# Mutating a nanobody against a ParB/Sulfiredoxin domain-containing protein

The target is a ParB/Sulfiredoxin domain-containing protein from Planctomycetia, possibly a single domain of it.

Target sequence: MPALKKRTKAKRKKDKSSPAKKSKSKKIAKSSCPHCKGGAQTYRYLKGMYKFDVDLAHETVRDGRDPVELDRDDVDYCLDGCRIHEQHLDHVDTKYPGILAHCWYPLPDGTIAHGHALIDGNHRAARCRRDGIPYYAYLLTEEESRAVTLRSPDIEKILANVRPDTTQASTDES

Starting nanobody, numbered sequentially along the chain: EVQLVESGGGVVQPGGSLRLSCVASRINAYLGSVAWYRQTPGNQRDWLATISFFSITTYADSVKGRFTVSRDNAKNTVYLQMNSLRPEDTALYYCRDRATGYWGQGTLVTVSS

Structure prediction before any mutation:
Amino acid sequence: MPALKKRTKAKRKKDKSSPAKKSKSKKIAKSSCPHCKGGAQTYRYLKGMYKFDVDLAHETVRDGRDPVELDRDDVDYCLDGCRIHEQHLDHVDTKYPGILAHCWYPLPDGTIAHGHALIDGNHRAARCRRDGIPYYAYLLTEEESRAVTLRSPDIEKILANVRPDTTQASTDES
Amino acid sequence: EVQLVESGGGVVQPGGSLRLSCVASRINAYLGSVAWYRQTPGNQRDWLATISFFSITTYADSVKGRFTVSRDNAKNTVYLQMNSLRPEDTALYYCRDRATGYWGQGTLVTVSS
């Protein structure tokens, strides 16, 4: 047991998102890498319920703010379920921070979960995790997060459709 | 340049509750992973709990079930909710940003009849 330190979720995120095929991938030049053809101008999150303007997010964080360091557990959290293209990892520049945006999602019990999306820098985070180096990301404010949001869940409409028999639950997930 | 500031300490009877707060002094300097510690006179600081930016938490055995660490990243604040307080919880409580290693000044918690 994590040294009796009781990590509350020393659980196992043992999924296999690790790409078994990295041992079969070979290096490819950055100029011929299909994933290096330019950054995405938008980022989709939660199966498309969110869409973020990444270009505007980059402009927003140019105000001299400091990034926050995300530790290994946070990087694992961000990358859970994320498709990482192993051949791209050697091409990303780990000195550039990612960008975190606030997001909100109504739960079936009528409460609202509050979380964060890593809307830029997921492959940089994966490389930092692989190479054991610190990963940093800028955090947008709530107002800034809304300003860069192109699509979000219609919380009012979703909550209006929640049946009264849905149990109110705490927002345990973030 | 970035300071951490703890608050919320005070005097409480056994069985009572307190909520401590930890903030960064500058709005553009966000807290990353934060750990709570406490110290009694003549002893080393004891680790109590850690919370990552995405609220992944761990606790020392001595406080598990009674203390809860949480955070509100919109307010750049980390909290330690302490319930079922005991006289042996009397200590100076500190938060620490694990990336920078900076400590706060501490906030005193006294549990006494």
């Amino acid at each position: 047991m994590p040294a009796l330190k009781k990590r509350t979720k020393a659980k196992r995120k043992k999924d296999k998102s690790s790409p078994a095929k990295k041992s079969k991938s070979k290096k490819i030049a950055k100029s011929s890498c299909p994933h290096c053809k330019g950054g995405a101008q938008t980022y989709r999150y939660l199966k498309g319920m969110y869409k973020f303007d990444v270009d505007l997010a980059h402009e927003t964080v140019r105000d001299g703010r400091d990034p926050v360091e995300l530790d290994r557990d946070d990087v694992d959290y961000c990358l859970d379920g994320c498709r990482i293209h192993e051949q791209h990892l050697d091409h990303v520049d780990t000195k550039y921070p990612g960008i975190l945006a606030h997001c909100w999602y109504p739960l079936p019990d009528g409460t609202i979960a509050h979380g964060h999306a890593l809307i830029d820098g997921n492959h940089r985070a994966a490389r930092c995790r692989r190479d054991g180096i610190p990963y940093y990301a800028y955090l947008l404010t709530e107002e800034e997060s809304r300003a860069v949001t192109l699509r979000s869940p219609d919380i009012e409409k979703i909550l209006a459709n929640v049946r009264p028999d849905t149990t109110q639950a705490s927002t345990d997930e973030s | 340049e970035v300071q951490l500031v703890e608050s919320g300490g005070g005097v409480v009877q056994p069985g009572g509750s307190l909520r401590l707060s930890c903030v960064a002094s500058r709005i553009n300097a966000y807290l990353g992973s934060v750990a709570w510690y406490r110290q009694t006179p003549g002893n080393q600081r004891d680790w109590l709990a850690t919370i990552s930016f995405f609220s992944i938490t761990t606790y020392a055995d001595s406080v598990k079930g009674r203390f809860t660490v949480s955070r509100d990243n919109a307010k750049n604040t980390v909290y330690l909710q302490m319930n079922s307080l005991r006289p042996e919880d009397t200590a100076l409580y500190y938060c620490r940003d694990r990336a920078t290693g900076y400590w706060g000044q501490g906030t005193l918690v006294t549990v006494s009849s």

Every structure and binding outcome here comes from computational prediction rather than measurement.

## S33N+S52H+F54V+I56W

Problem: After S33N+S52H+F54V+I56W, does the binder hold the target more or less avidly?

Solution: Far less avidly, the prediction suggests. In the starting design, our template, S33 and S52 hydrogen-bond to target D71 and D74, respectively. Binder F54 lies against target L70, D74, Y77, C78, L100 and H116, and binder I56 against target D73. The mutant cannot be placed reliably. Losing two small hydroxyl side chains and a broad ring may spoil the fit, but no single mutation can be blamed. The template stays.

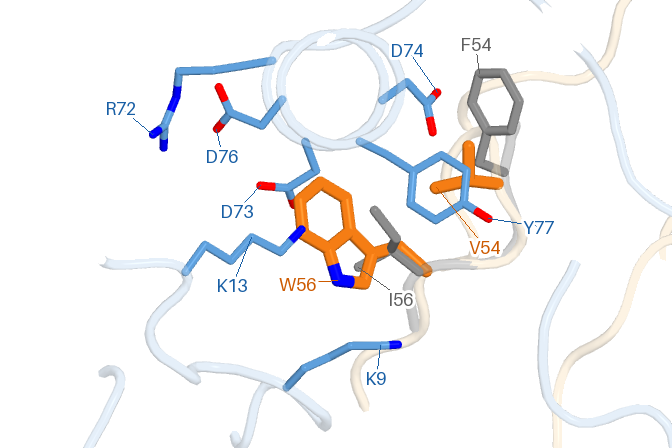
F54V+I56W overlaid on the template's pose near target D73, D74 and Y77, with old side chains gray, new ones orange and target residues blue. The close-ups each come from a single predicted structure, whose polar contacts are dashed; the text counts only contacts that most of the models share.

## R26N+Y30D+F53V+F54I

Problem: Is the interaction likely to be reinforced by R26N+Y30D+F53V+F54I?

Solution: No, it is predicted to be undermined. Template R26 forms a salt bridge with target D66, while the binder's Y30, F53 and F54 cover a largely nonpolar patch including target V68, L70 and L139. The mutant removes that positive charge and all three rings, which may explain its uncertain placement. It is set aside.

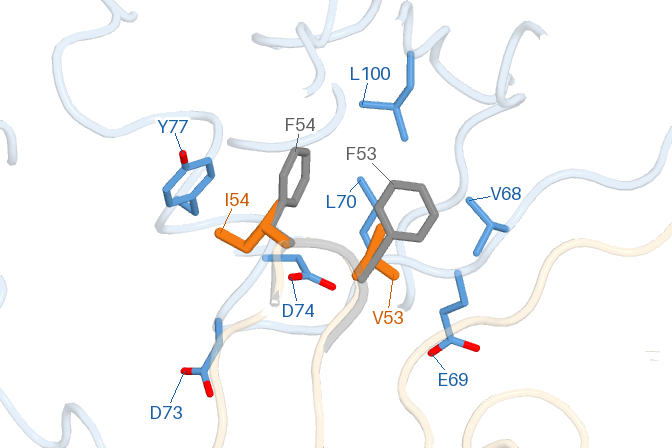
F53V+F54I overlaid on the template's pose near target V68, L70, D74 and Y77.

## S33R+I56R

Problem: Which direction does affinity move with S33R+I56R?

Solution: Downward, as computed, so the template stands. Binder S33 and I56 meet target D71 and D73, acids that might seem natural partners for arginine. Yet no dependable binding arrangement emerges. Perhaps such long side chains fit poorly despite their complementary charge.

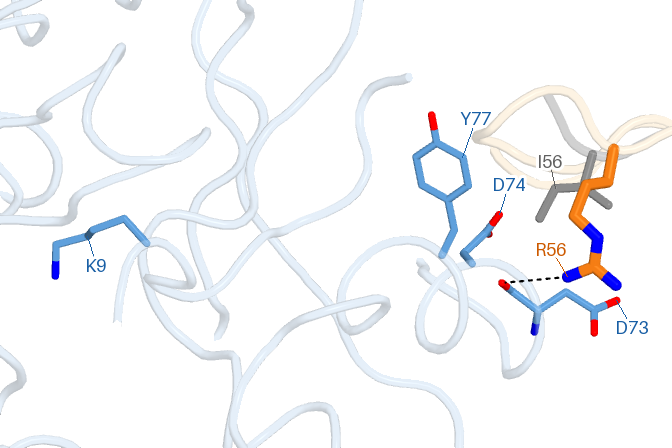
I56R near target D73, D74 and Y77.

## L31I+S33I+S52G+F53I

Problem: True or false: with L31I+S33I+S52G+F53I, the binder no longer binds as well as the template.

Solution: True, it is predicted to bind far less well and is discarded. Binder L31 only grazes target V68, but F53 nestles among target V68, L70, L100, H116 and L139. Isoleucine and glycine also lack the hydroxyls that the serines offer target D71 and D74. These losses plausibly matter, though the new contacts are too uncertain to read.

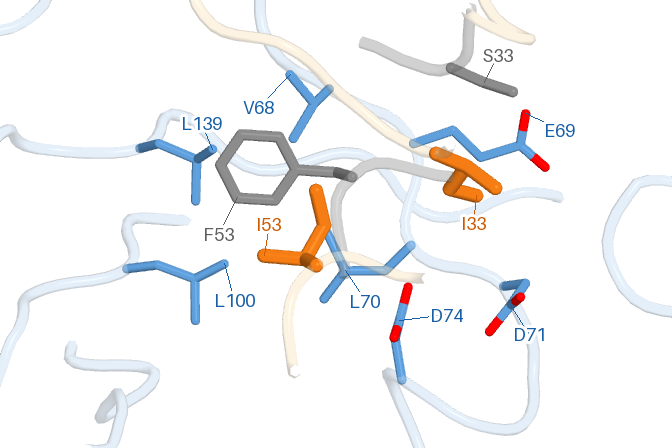
S33I+F53I near target V68, L70, D71 and D74.

## F53M

Problem: Does F53M disrupt the binder's association with the target?

Solution: Yes, the modelled association is disrupted. Binder F53, in the CDR2 loop, combines nonpolar packing with a backbone hydrogen bond to target D74. With methionine, the binder has no convincing position. Since this flexible, unbranched side chain is also hydrophobic, shape probably counts alongside greasiness. The template keeps F53.

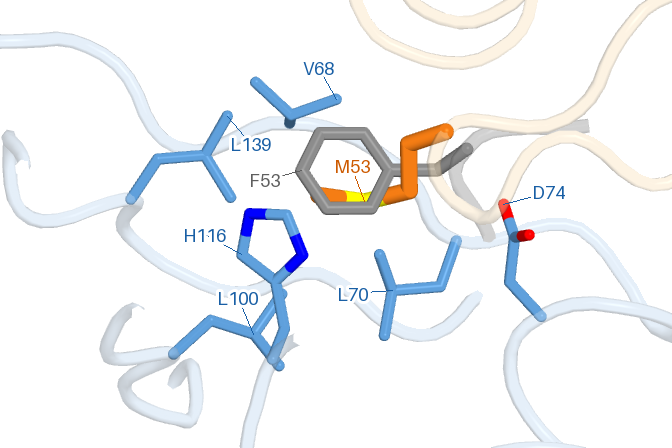
F53M among target V68, L70, L100, H116 and L139.

## N28I+S33D

Problem: After N28I+S33D, is the target bound more or less avidly?

Solution: Much less avidly, by prediction, and neither mutation is kept. Template N28 rests on target R65, and template S33 hydrogen-bonds to target D71. The mutant's geometry is unresolved, but an aspartate facing D71 could repel it. The effect of N28I cannot be separated out.

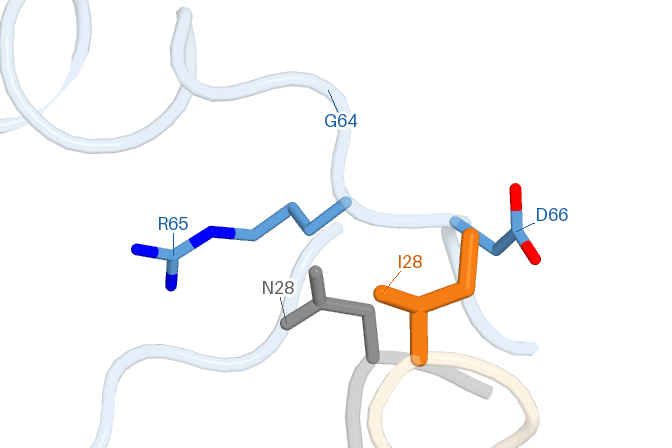
N28I overlaid on the template's pose beside target G64, R65 and D66.

## A29Y

Problem: Is A29Y likely to reinforce the interaction?

Solution: Yes, reinforcement is predicted, and this mutant becomes the template. At this CDR1 position, alanine and tyrosine alike only brush target D66. The binder shifts on the target, so the larger side chain may act indirectly. Its own contacts do not explain the gain.

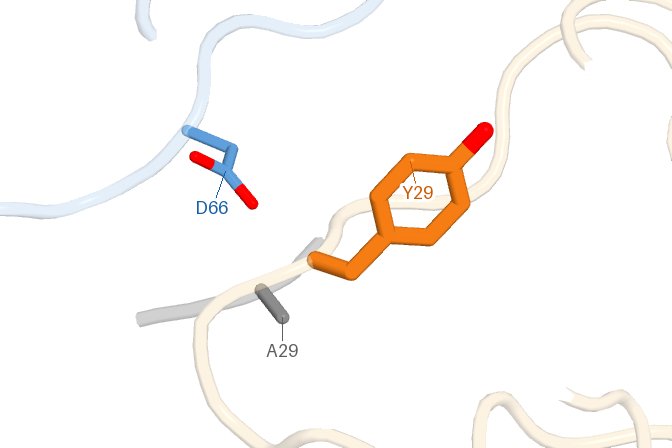
A29Y beside target D66.

## Y30H

Problem: Which way does affinity move with Y30H?

Solution: Nowhere much; predicted affinity stays about the same. In the current template, Y30 leans on target V68, whereas the mutant's H30 meets target L139. Binder F54 also loses touch with target L100. Either ring seems able to find a nonpolar partner, and the template is unchanged.

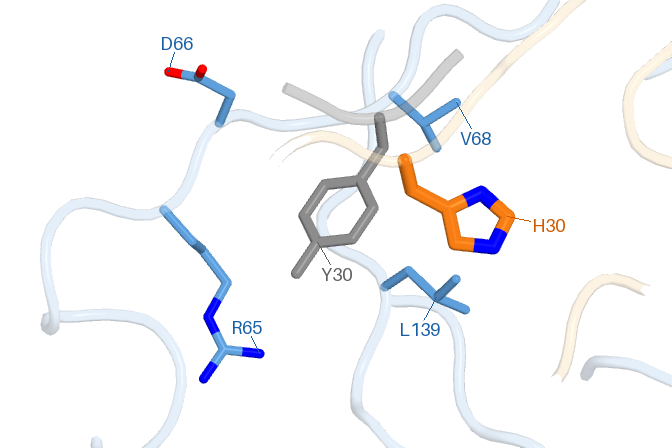
Y30H near target V68 and L139.

## S55D+T58L

Problem: True or false: with S55D+T58L, the binder no longer binds as well as the template.

Solution: True, it is expected to bind less well, so both mutations are dropped. Neither CDR2 position touches the target consistently, before or after, leaving the decline unexplained by contacts. One possibility is that extra negative charge is unwelcome in a loop facing target D73 and D74.

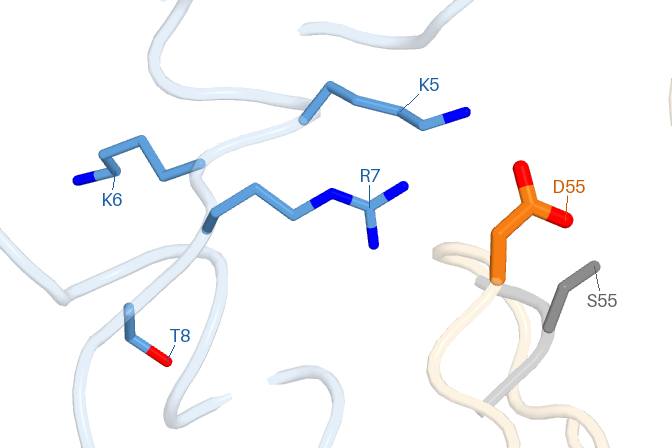
S55D with target K5, K6, R7 and T8.

## I56F+R98K

Problem: Does I56F+R98K disrupt association with the target?

Solution: No, association is predicted to be promoted, and both mutations enter the template. Binder F56 keeps isoleucine's contact with target D73 and adds target Y77, a suitable partner for an aromatic ring. In CDR3, R98's salt bridge to target D71 gives way to K98's glancing contact with target E69 and D71.

Elsewhere, binder Y29 settles against target D66, binder F53 leaves target L100 and H116, and binder F54 leaves target L70. The new ring contact may outweigh these losses, although neither mutation is tested alone.

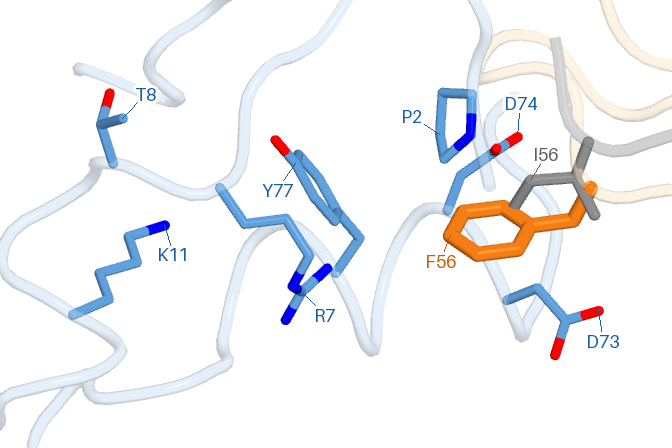
I56F near target D73, D74 and Y77.

## F54L

Problem: After F54L, does the binder grip the target more or less avidly?

Solution: Far less avidly, according to the model, so the template stays. Leucine preserves the backbone hydrogen bond to target D74 and packing with target D74, Y77 and H116, but misses C78 and L100. The binder shifts, and its Y29, Y30 and A99 lose their packing against target D66, L139 and E69, respectively. A new salt bridge from binder K98 to target D71 apparently cannot compensate. In this template, the smaller side chain seems to unsettle the neighboring loops.

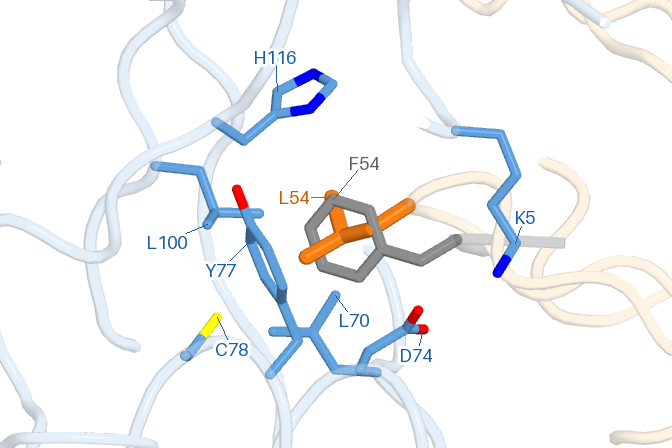
F54L among target D74, Y77, C78, L100 and H116.

## S52Y+S55Y

Problem: Is the interaction likely to be strengthened by S52Y+S55Y?

Solution: No, it is predicted to be severely undermined, and the mutant is left behind. Binder S52 hydrogen-bonds to target D74, while binder S55 has no regular partner. With two tyrosines, no trustworthy complex is modelled. Crowding at position 52 is a reasonable but unproven cause.

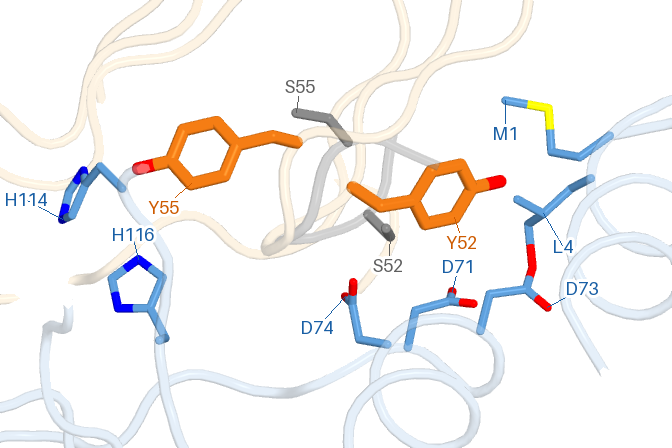
S52Y+S55Y near target D71, D73, D74 and H116.

## G32K+A99G

Problem: In which direction does G32K+A99G move affinity?

Solution: Sharply downward, as computed, and the template is retained. Binder G32 skims target V68 and E69, and binder A99 rests against that same glutamate. Where the mutant sits is unclear. Lysine may lack room in glycine's place, while A99G removes a packing methyl group and may loosen CDR3.

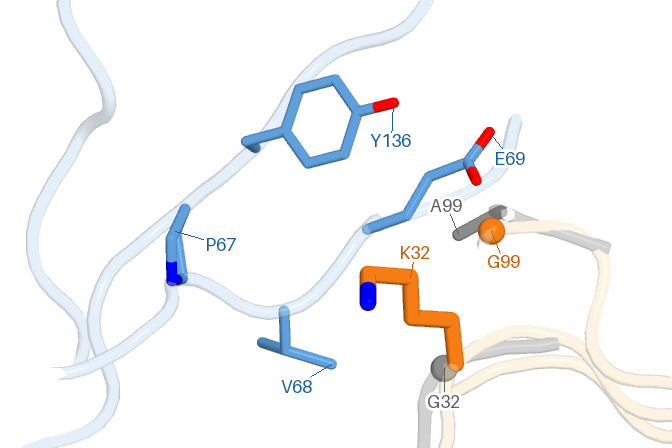
G32K+A99G overlaid on the template's pose near target V68 and E69.

## G32D+F53S

Problem: True or false: with G32D+F53S, the binder no longer holds the target as well as the template does.

Solution: True, predicted binding is far weaker, and neither mutation carries forward. Binder F53 covers target V68, L70 and L139, a surface poorly suited to small, polar serine. G32D adds bulk and negative charge near target E69. Either could contribute, but the mutant's contacts cannot be assigned reliably.

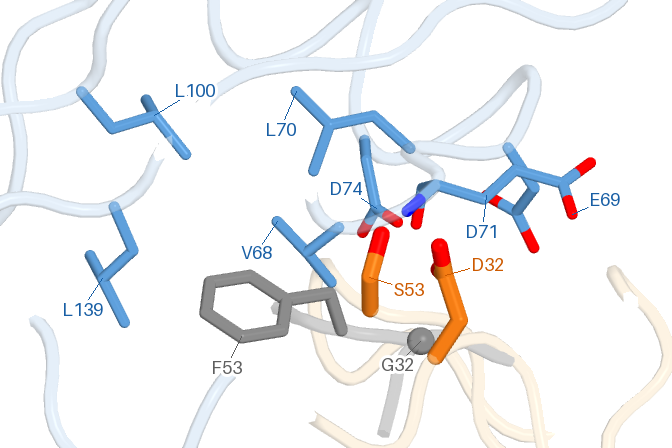
G32D+F53S overlaid on the template's pose near target V68, E69, L70 and L139.

## Y30H+F53L+F54L+A99Q

Problem: Does Y30H+F53L+F54L+A99Q disrupt the association?

Solution: No, the modelled association is promoted, and this mutant becomes the template. Binder Q99 keeps alanine's packing against target E69 and adds a hydrogen bond to its backbone, which a methyl side chain cannot make. Binder H30 touches target V68 as well as L139, tyrosine's partner.

Both leucines keep their backbone hydrogen bonds to target D74 but cover less surface. Binder L53 retains target V68 while losing L70 and L139, and binder L54 retains target D74, Y77 and H116 while losing C78 and L100. The binder repositions, and its Y29 stops packing against target D66.

Alone, F54L is strongly unfavorable in prediction, and Y30H is about neutral in an earlier template. The mutations therefore seem to depend on their context, and none earns sole credit.

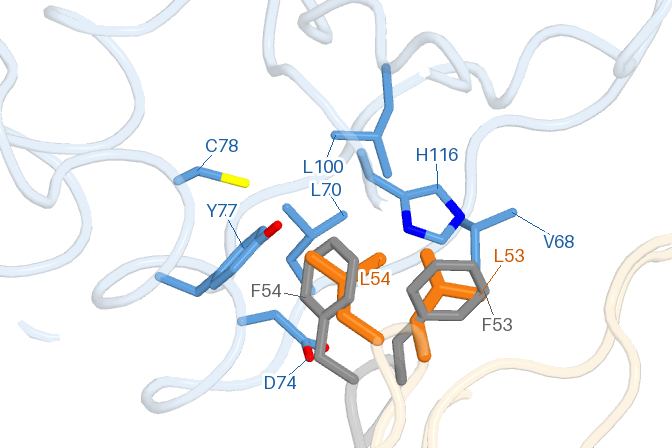
F53L+F54L among target V68, L70, D74, Y77 and H116.

## What the target wants from a binder

The best design overall carries A29Y+Y30H+F53L+F54L+I56F+R98K+A99Q. It is predicted to bind far better than the starting nanobody, with moderate confidence in the modelled interface.

Final sequence: EVQLVESGGGVVQPGGSLRLSCVASRINYHLGSVAWYRQTPGNQRDWLATISLLSFTTYADSVKGRFTVSRDNAKNTVYLQMNSLRPEDTALYYCRDKQTGYWGQGTLVTVSS

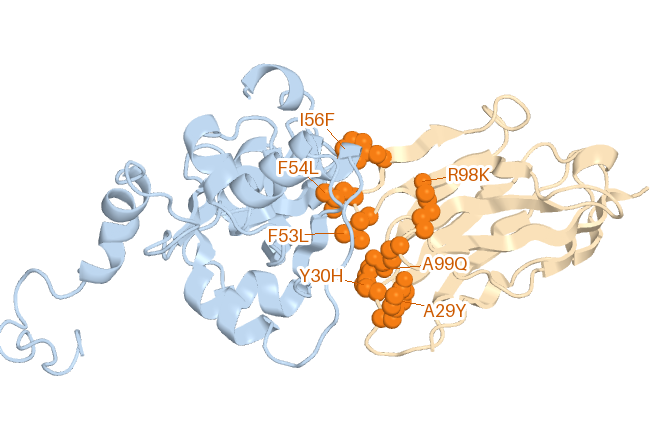
The whole final complex, with the target pale blue, the binder pale orange and side chains that differ from the start as orange spheres.

The predictions favor small hydrogen-bonding serines at binder positions 33 and 52, facing target D71 and D74. Every mutant replacing either fares worse, although each also carries other mutations.

At binder positions 53 and 54, they favor hydrophobic side chains against target V68, Y77 and H116, with the backbone bonded to target D74. Paired phenylalanines serve, as do paired leucines alongside H30 and Q99. The favored combinations also include tyrosine at 29, a ring at 30 near target V68 and L139, phenylalanine at 56 against target Y77, and glutamine at 99 reaching the backbone of target E69.

The predictions discourage F53M or F54L alone. With less certainty, since these come in combinations, they also discourage charge at binder positions 32 and 33, bulk at 52, and small side chains at 53. Opposite charges do not guarantee a gain on this acidic surface, where the models seem to reward close fit and well-placed hydrogen bonds.